# Substitutions in a minibinder against DdrOC

The target was the bacterial HTH-type transcriptional regulator DdrOC: MSEQLREAIARFLAELRARRQWTLRELAERSGLSIAYVSELEHARKLPTLEALAQLAQAYEVSLADFLRALAARLDGRDASEPACSAGADLDEDERAELERYCAYLRWRRAYRAGTSERG

The starting design was a 92-residue minibinder: SEDEELDEYYDFARDGLSNGYMSFDDLFDFVRENEGDEEIAGQILTTLRVAEDLYNTGREDDRDLASYIVALAIADYRELFAEFVRRVRAAQ

Here is the predicted structure of the unmutated complex.
């Protein structure tokens, strides 16, 4: 039982870090966890504490609740997706709409720049 | 060990939820009545609500994860939950 959960968490964490192109050191620095501890989690040697999960969620800039929901989606065999950002949770509907429009603009701008120039 | 203690809380949560010895409402009520720090209580309740949502999907893997989330909350807030665990075990 717990071995399967360790493996699922390990895969989830490794996939998230790989998508951000972060090193173990960068994830450790952002989360406040040690490099050794993060490595043990990604090699399925330990289950994280709730505090460690919260620190990881903070590193990815999402709420602990959204982080856990993303993990659950990974357990069901669906592709791991980035946890939903908790930014804007305290905003009203008009403010959230503005945030979403600006996020869409930034995504478009990134794609446009990638299509007009080659990264070195 | 800490892993053995977490496994024991996992078994406690899984068995208690599946057999009806405890419910998520019991957990919510206990936290609201026994944790006076509103910020800490809110964090615990939010975590437990995620576990409830997972448990209610009915999928075995989701129920296993929900049981582990409850176990993690109990282990991280051991002093708060000590009386809850004792009451549920006594009622079995």
């Amino acid at each position: 039982m717990s071995e399967q959960l360790r493996e699922a968490i390990a895969r989830f964490l490794a996939e998230l870090r790989a998508r951000r192109q972060w090193t173990l050191r960068e994830l450790a620095e952002r989360s406040g966890l040690s490099i050794a501890y993060v490595s043990e989690l990604e090699h399925a040697r330990k289950l994280p504490t709730l505090e460690a999960l919260a620190q990881l969620a903070q590193a990815y800039e999402v709420s602990l609740a959204d982080f856990l929901r993303a993990l659950a989606a990974r357990l069901d065999g669906r592709d791991a997706s980035e946890p939903a950002c908790s930014a804007g949770a305290d905003l009203d509907e008009d403010e959230r709409a503005e945030l979403e429009r600006y996020c869409a603009y930034l995504r478009w701008r990134r794609a446009y720049r990638a299509g007009t120039s080659e990264r070195g | 060990s800490e892993d053995e203690e977490l496994d024991e809380y996992y078994d406690f949560a899984r068995d208690g939820l599946s057999n009806g010895y405890m419910s998520f409402d019991d957990l919510f009520d206990f936290v609201r009545e026994n944790e006076g720090d509103e910020e800490i209580a809110g964090q615990i309740l939010t975590t437990l609500r995620v576990a409830e949502d997972l448990y209610n999907t009915g999928r075995e893997d989701d129920r296993d994860l929900a049981s582990y989330i409850v176990a993690l909350a109990i282990a991280d807030y051991r002093e708060l939950f000590a009386e809850f665990v004792r009451r549920v075990r006594a009622a079995q």

The site was a largely helical surface rich in leucine and alanine, including target L5, L47, L50, L68, A72 and L75, with charged groups at target R69 and D76. The binder met it mainly through helices 1, 3 and 4. All structures and outcomes here were computed, and none has been tested experimentally.

Each mutant was made from the running best, initially the starting design, and compared with it.

## Y68W

The Y68W mutant was predicted to engage the target about as strongly as the starting design. In binder helix 4, tyrosine had rested against target S2, L5 and L47. Tryptophan exchanged S2 for I9, while binder L6 lost target L47 and binder D64 lost target M1. The gains and losses may have cancelled, and tyrosine stayed.

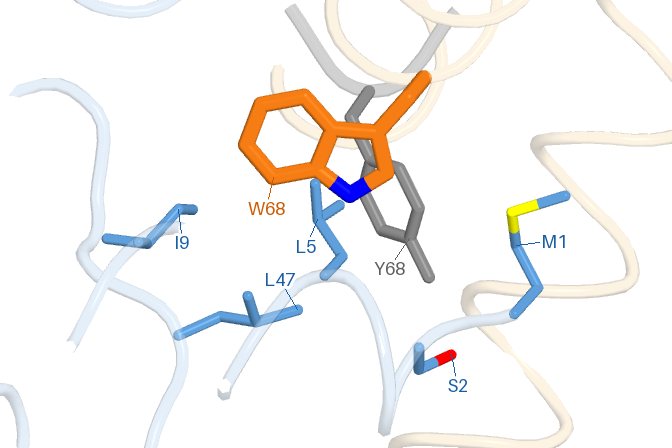
Y68W, with the old side chain in gray, the new one in orange, and target M1, S2, L5, I9 and L47 in blue. In every panel, a dashed line is a polar contact in that particular model; a bond that most other predictions lack is treated as absent in the text.

## D76E

Following D76E, modelled binding was essentially unaltered. The aspartate in binder helix 4 had touched target L50 and hydrogen-bonded to the backbone of target L50 and E51. Glutamate kept the packing, lost the hydrogen bonds and sat near the like charge of E51. Those bonds appeared dispensable, but the substitution was not kept.

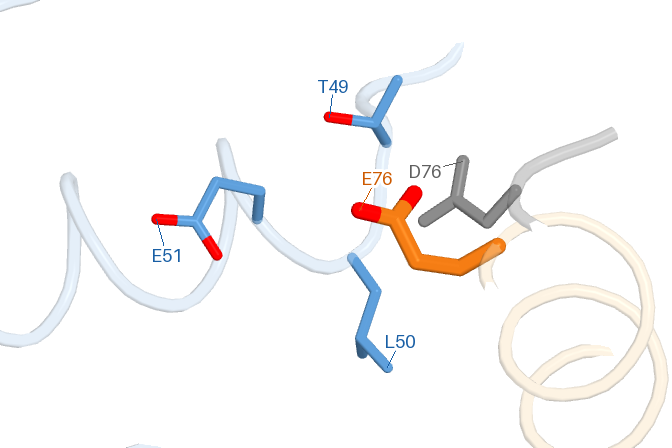
D76E beside target T49, L50 and E51.

## V50G/D53Y

With V50G/D53Y, the binder ranked far below the running best in predicted binding. In binder helix 3, V50 had nestled against target A65, L68 and R69, while D53 formed a salt bridge with that arginine. The mutant could not be placed reliably, so its contacts were unknown. Glycine removes a side chain and tends to destabilize helices, and tyrosine removes the charge, so either could have hurt. The pair was dropped.

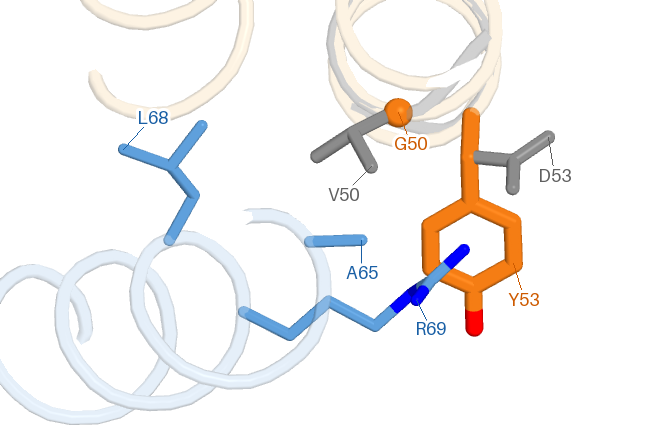
V50G/D53Y laid onto the earlier design's pose, with target A65, L68 and R69.

## D3Q/D7E

Following D3Q/D7E, the binder was expected to bind more strongly. Both aspartates in binder helix 1 had made little or no contact. Q3 now lay against target K46 and L47 and hydrogen-bonded to the L47 backbone, while E7 formed a hydrogen bond with target S2 and a salt bridge with target R6. Elsewhere, binder L72 gained contact with target L50, and binder D76 lost its bond to that residue's backbone.

Longer side chains plausibly brought these partners within reach, though the credit could not be divided. This became the running best.

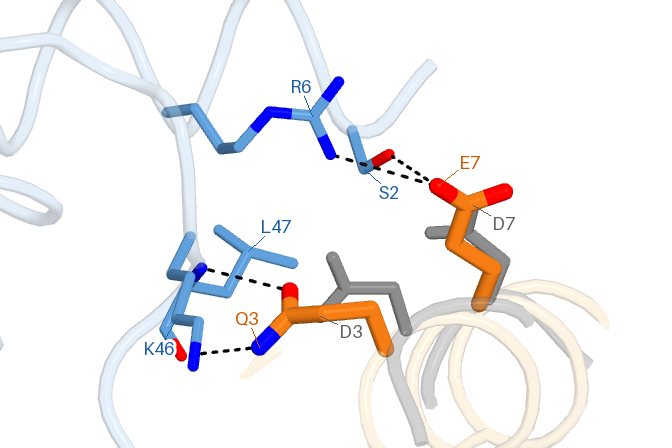
D3Q/D7E with target S2, R6, K46 and L47, the old binder laid onto the new pose.

## D62L

On this prediction, D62L would make binding stronger. The aspartate in binder helix 4 had sat close to target D76, another negative charge, whereas leucine settled against target A72. Relief of repulsion and new nonpolar contact may both have helped. D62L was carried forward.

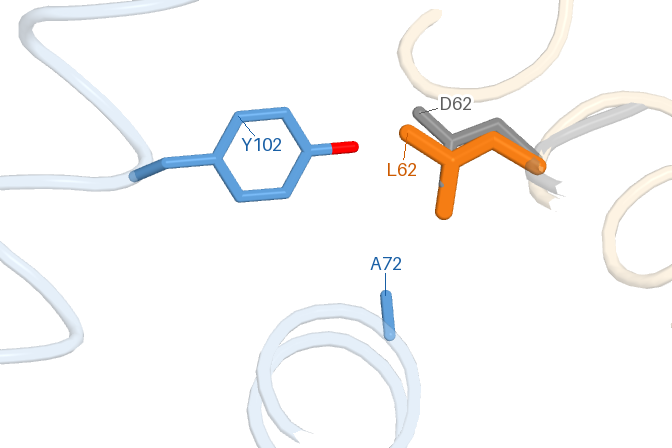
D62L with target A72 and Y102, the old binder laid onto the new pose.

## L72R/D76P

The L72R/D76P mutant was predicted to engage the target far less strongly than the running best. Binder L72 had covered target T49 and L50. Arginine kept T49 and hydrogen-bonded to the backbone of target L47 and P48, but left L50. Proline lost the contacts of binder D76 with target L50 and E51, and binder Q3 and E7 also lost interactions.

A charge beside a hydrophobic patch and a proline in helix 4 were both plausible causes. Neither was kept.

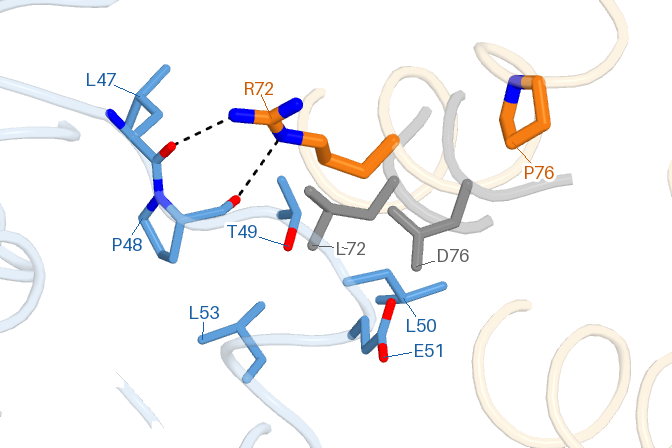
L72R/D76P among target L47, P48, T49, L50, E51 and L53.

## Y77F

Following Y77F, computed binding was about the same. This binder loop residue only grazed target L50 with either ring, suggesting that the hydroxyl had little role at the interface. Tyrosine was retained.

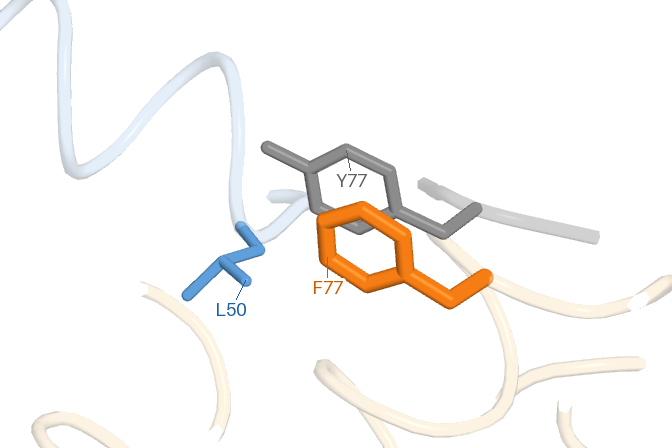
Y77F near target L50.

## L62V/D76V

With L62V/D76V, the binder ranked alongside the running best in the prediction. Both helix 4 valines preserved existing packing, V62 against target A72 and V76 against target L50. Binder position 76 gave up both its backbone hydrogen bond to target E51 and its unfavorable charge pairing with that residue.

The pose shifted, bringing binder E7 onto target L47 and binder Y10 onto target S2 and L5, but taking binder V50 off target A65 and R69. The trade seemed even, and the pair was not adopted.

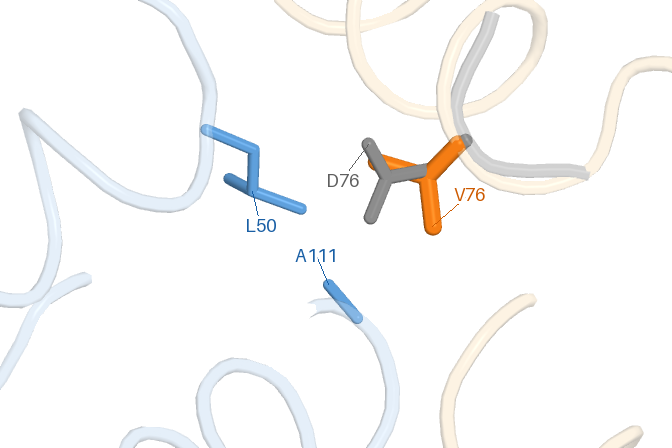
D76V with target L50 and A111, the old binder laid onto the new pose.

## T47L

Following T47L, the modelled binder held the target more strongly. Threonine in binder helix 3 had contacted target L50, and leucine reached target L64 as well. Binder Y10 also gained target S2 and L5, and binder Y68 gained target L53. A larger, nonpolar side chain probably suited this cluster of leucines better. T47L joined the running best.

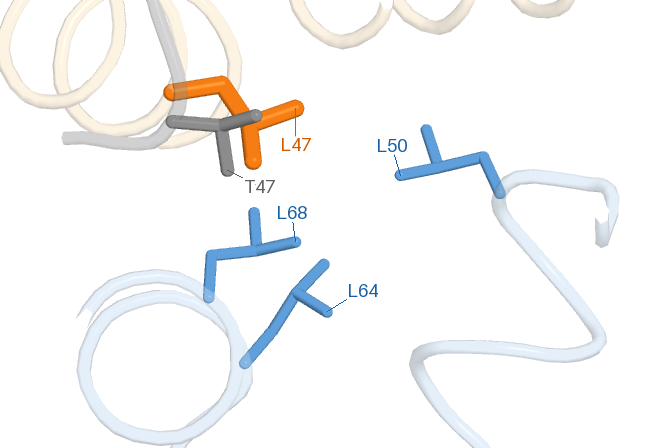
T47L beside target L50, L64 and L68.

## E60P/D76H

E60P/D76H was predicted to strengthen binding. Binder position 60, at the start of helix 4, made no lasting target contact before or after. H76 leaned on target L50 as aspartate had, and binder Q3 picked up packing against target L47, a contact that came and went between models.

These contacts explained little. Proline can suit a helix's first turn, and histidine removed an acid near target E51, but neither was tested alone. Both were carried forward.

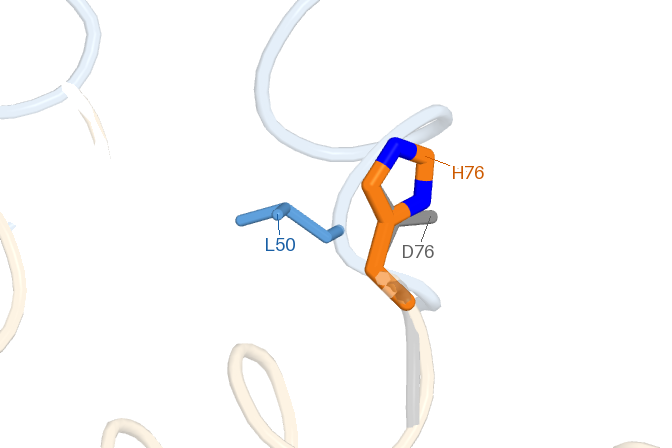
D76H with target L50, the old binder laid onto the new pose.

## E2Q

The E2Q mutant was expected to engage the target about as strongly as the running best. Glutamate in binder helix 1 had touched target T49. Glutamine found no steady partner, and binder Q3 slipped off target L47. Neither packing contact seemed essential, and E2 stayed.

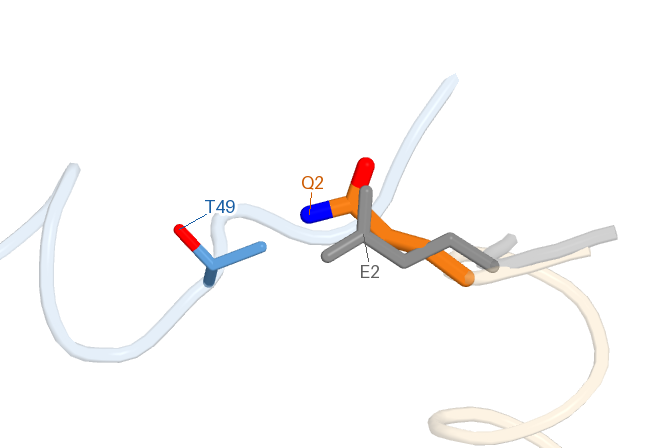
E2Q near target T49.

## D61A

Following D61A, predicted binding was effectively unchanged. Aspartate and alanine alike merely brushed target L75 from binder helix 4. Binder Q3 lost its packing with target L47, and binder L62 with target L75, at no evident cost. The running best stood.

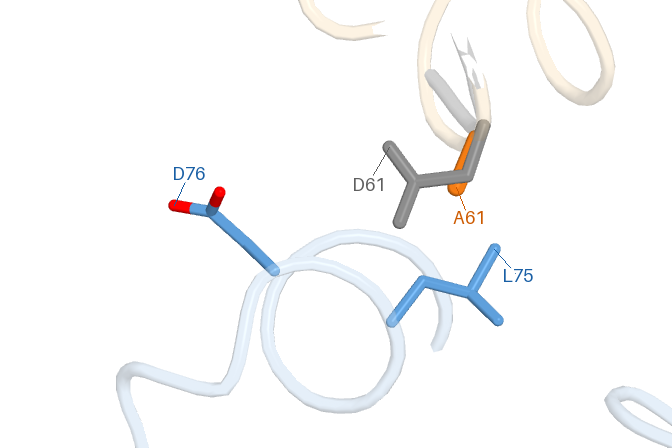
D61A near target L75 and D76.

## R14M

With R14M, computed binding was level with that of the running best. Arginine in binder helix 1 had lain against target M1, while methionine made no consistent contact, and binder Q3 again lost packing with target L47. Touching the target's first residue apparently mattered little. R14M was set aside.

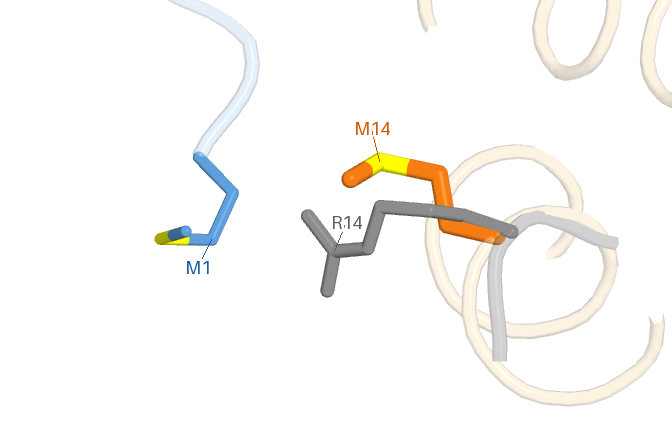
R14M near target M1.

## L72F

Following L72F, the binder was predicted to bind far more weakly. Leucine in binder helix 4 had fitted against target T49, L50 and L53, and phenylalanine lost T49. The effects spread, as binder Y10 moved from target S2 and L5 to M1, and binder Y68 lost target I9.

The ring was perhaps too bulky or rigid to let its neighbors settle, which suggested that hydrophobicity alone was insufficient here. Leucine stayed.

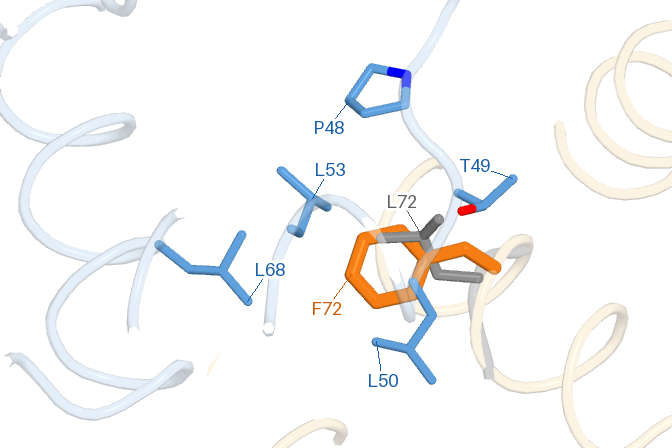
L72F among target P48, T49, L50, L53 and L68.

## L6K/L65F

On this prediction, L6K/L65F would make binding much weaker. In binder helix 1, lysine replaced the packing of L6 against target L47 with a backbone hydrogen bond. Binder Q3 lost its hold on that same residue, and binder E2 left target T49. In helix 4, F65 kept target L71, A72 and L75 and added L5 and L68.

The losses clustered around the lysine, but crowding by phenylalanine could not be excluded. The pair was discarded.

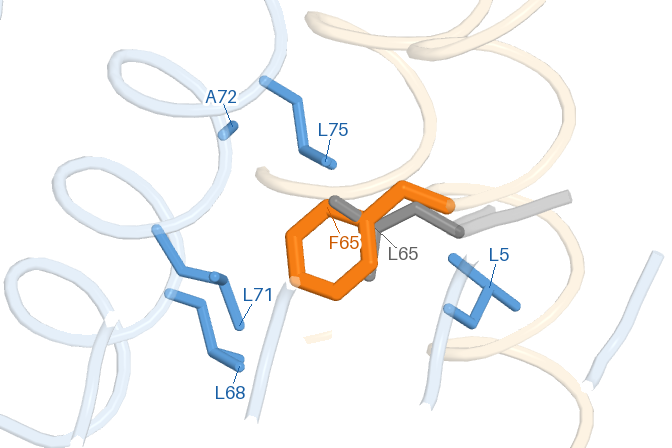
L65F among target L5, L68, L71, A72 and L75.

## L54A/I69L

In the model, the L54A/I69L mutant engaged the target about as strongly as the running best. Alanine in binder helix 3 no longer reached target A72, while leucine in helix 4 met target L68 as isoleucine had. Binder V50 gained target L68, and binder R59 hydrogen-bonded to the backbone of target D76. Against that, binder Q3, L47 and L72 lost packing with target L47, L64 and L53, respectively. The changes may have balanced, and neither substitution was kept.

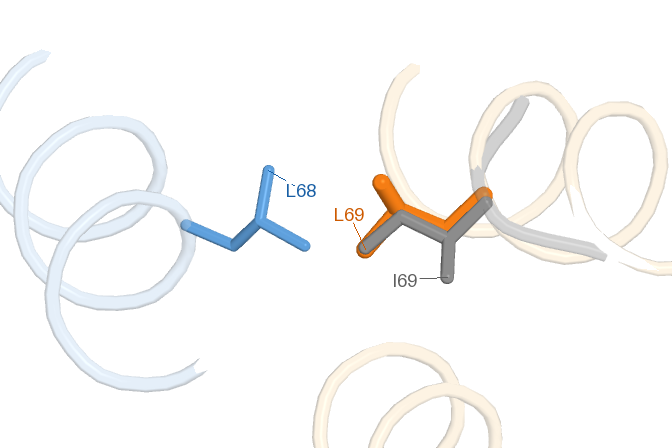
I69L beside target L68.

## R59N

Following R59N, expected binding was much as before. The arginine, in a binder loop, had formed a salt bridge with target D76, whereas asparagine hydrogen-bonded to target D76 and D79. Binder H76 gained contact with target E51, and binder D61 came near the like charge of target D79. Hydrogen bonds seemed able to stand in for the salt bridge, but R59 remained.

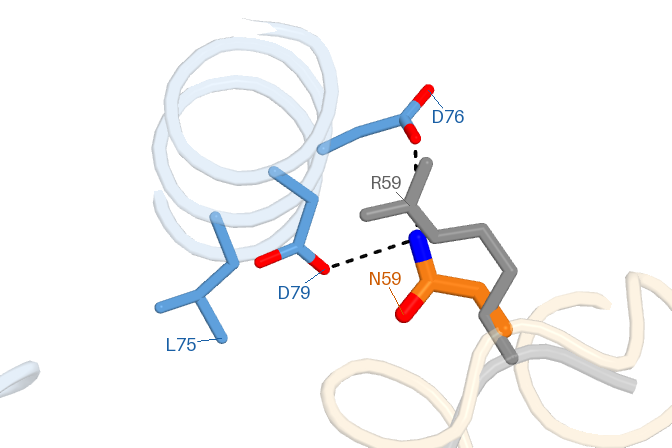
R59N with target L75, D76 and D79.

## D53W

With D53W, the binder ranked below the running best in predicted binding. The salt bridge from binder helix 3 to target R69 disappeared, and tryptophan made no stable contact in return. Binder V50 also lost R69, and binder Q3 lost packing with target L47. The acid may have helped hold the arginine in place, and it was retained.

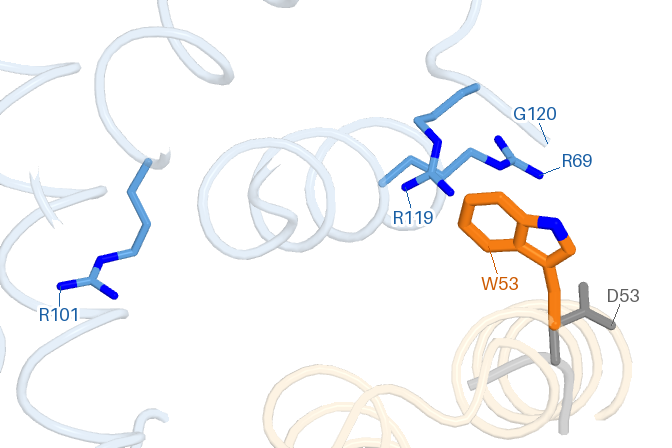
D53W with target R69, R101, R119 and G120.

## Q3D/L6E

Following Q3D/L6E, the modelled binder bound far more weakly. In binder helix 1, D3 formed a salt bridge with target K46 and E6 touched target T49, but both positions let go of target L47. Binder E7 lost its hydrogen bond to target S2, and binder Y10 came off target S2 and L5. The new salt bridge apparently could not make up for a loosened helix 1, and the pair was rejected.

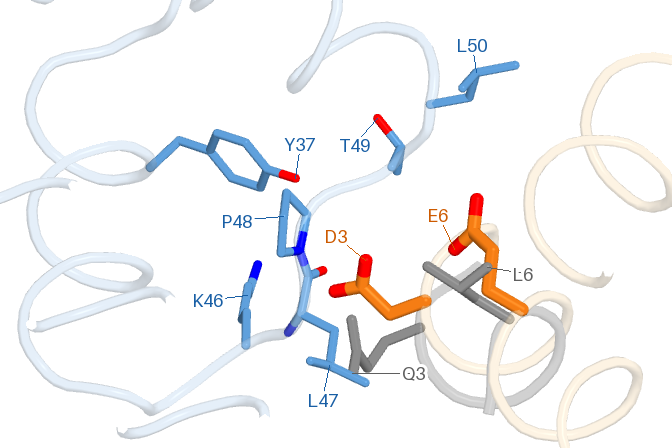
Q3D/L6E with target K46, L47, P48, T49 and L50.

## The final design

The overall best carried D3Q/D7E/T47L/E60P/D62L/D76H. It ranked far above the start in predicted binding, and its interface was modelled with confidence.

Its sequence was: SEQEELEEYYDFARDGLSNGYMSFDDLFDFVRENEGDEEIAGQILTLLRVAEDLYNTGRPDLRDLASYIVALAIAHYRELFAEFVRRVRAAQ

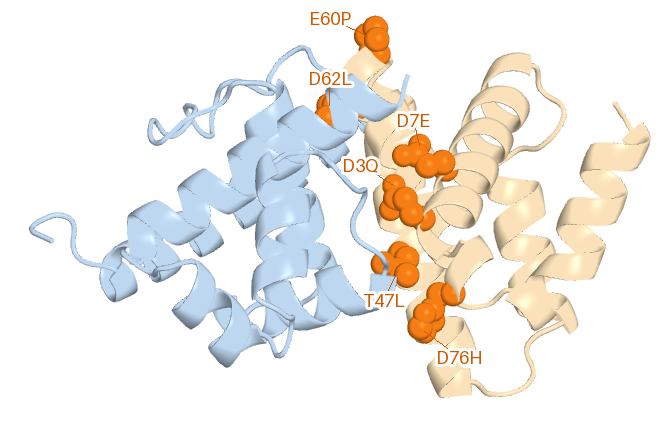
The final complex, with the target in pale blue, the binder in pale orange, and side chains that differ from the start as orange spheres.

## What DdrOC wants from a binder

The predictions favored a well-fitted hydrophobic core on binder helices 3 and 4. Leucines at binder positions 47 and 72 met target L50, while binder V50, L65, Y68 and I69 covered more of the nonpolar surface. Binder position 62 did better with leucine than with an acid near target D76, and valine was tolerated there in a double mutant.

Around that core, they favored polar side chains able to reach their partners: binder Q3 at the backbone of target L47, E7 at target S2 and R6, and D53 at target R69. Binder L6 and Y10 supplied packing from helix 1. Binder position 76 accepted several side chains that kept contact with target L50, and positions 2, 14, 59, 61 and 77 tolerated the substitutions tried.

The clearest things to avoid in the binder were phenylalanine at 72 and an aromatic ring in place of D53. Double mutants also cautioned against charges at 6 or 72, glycine at 50 and proline at 76, although none of these was tested alone.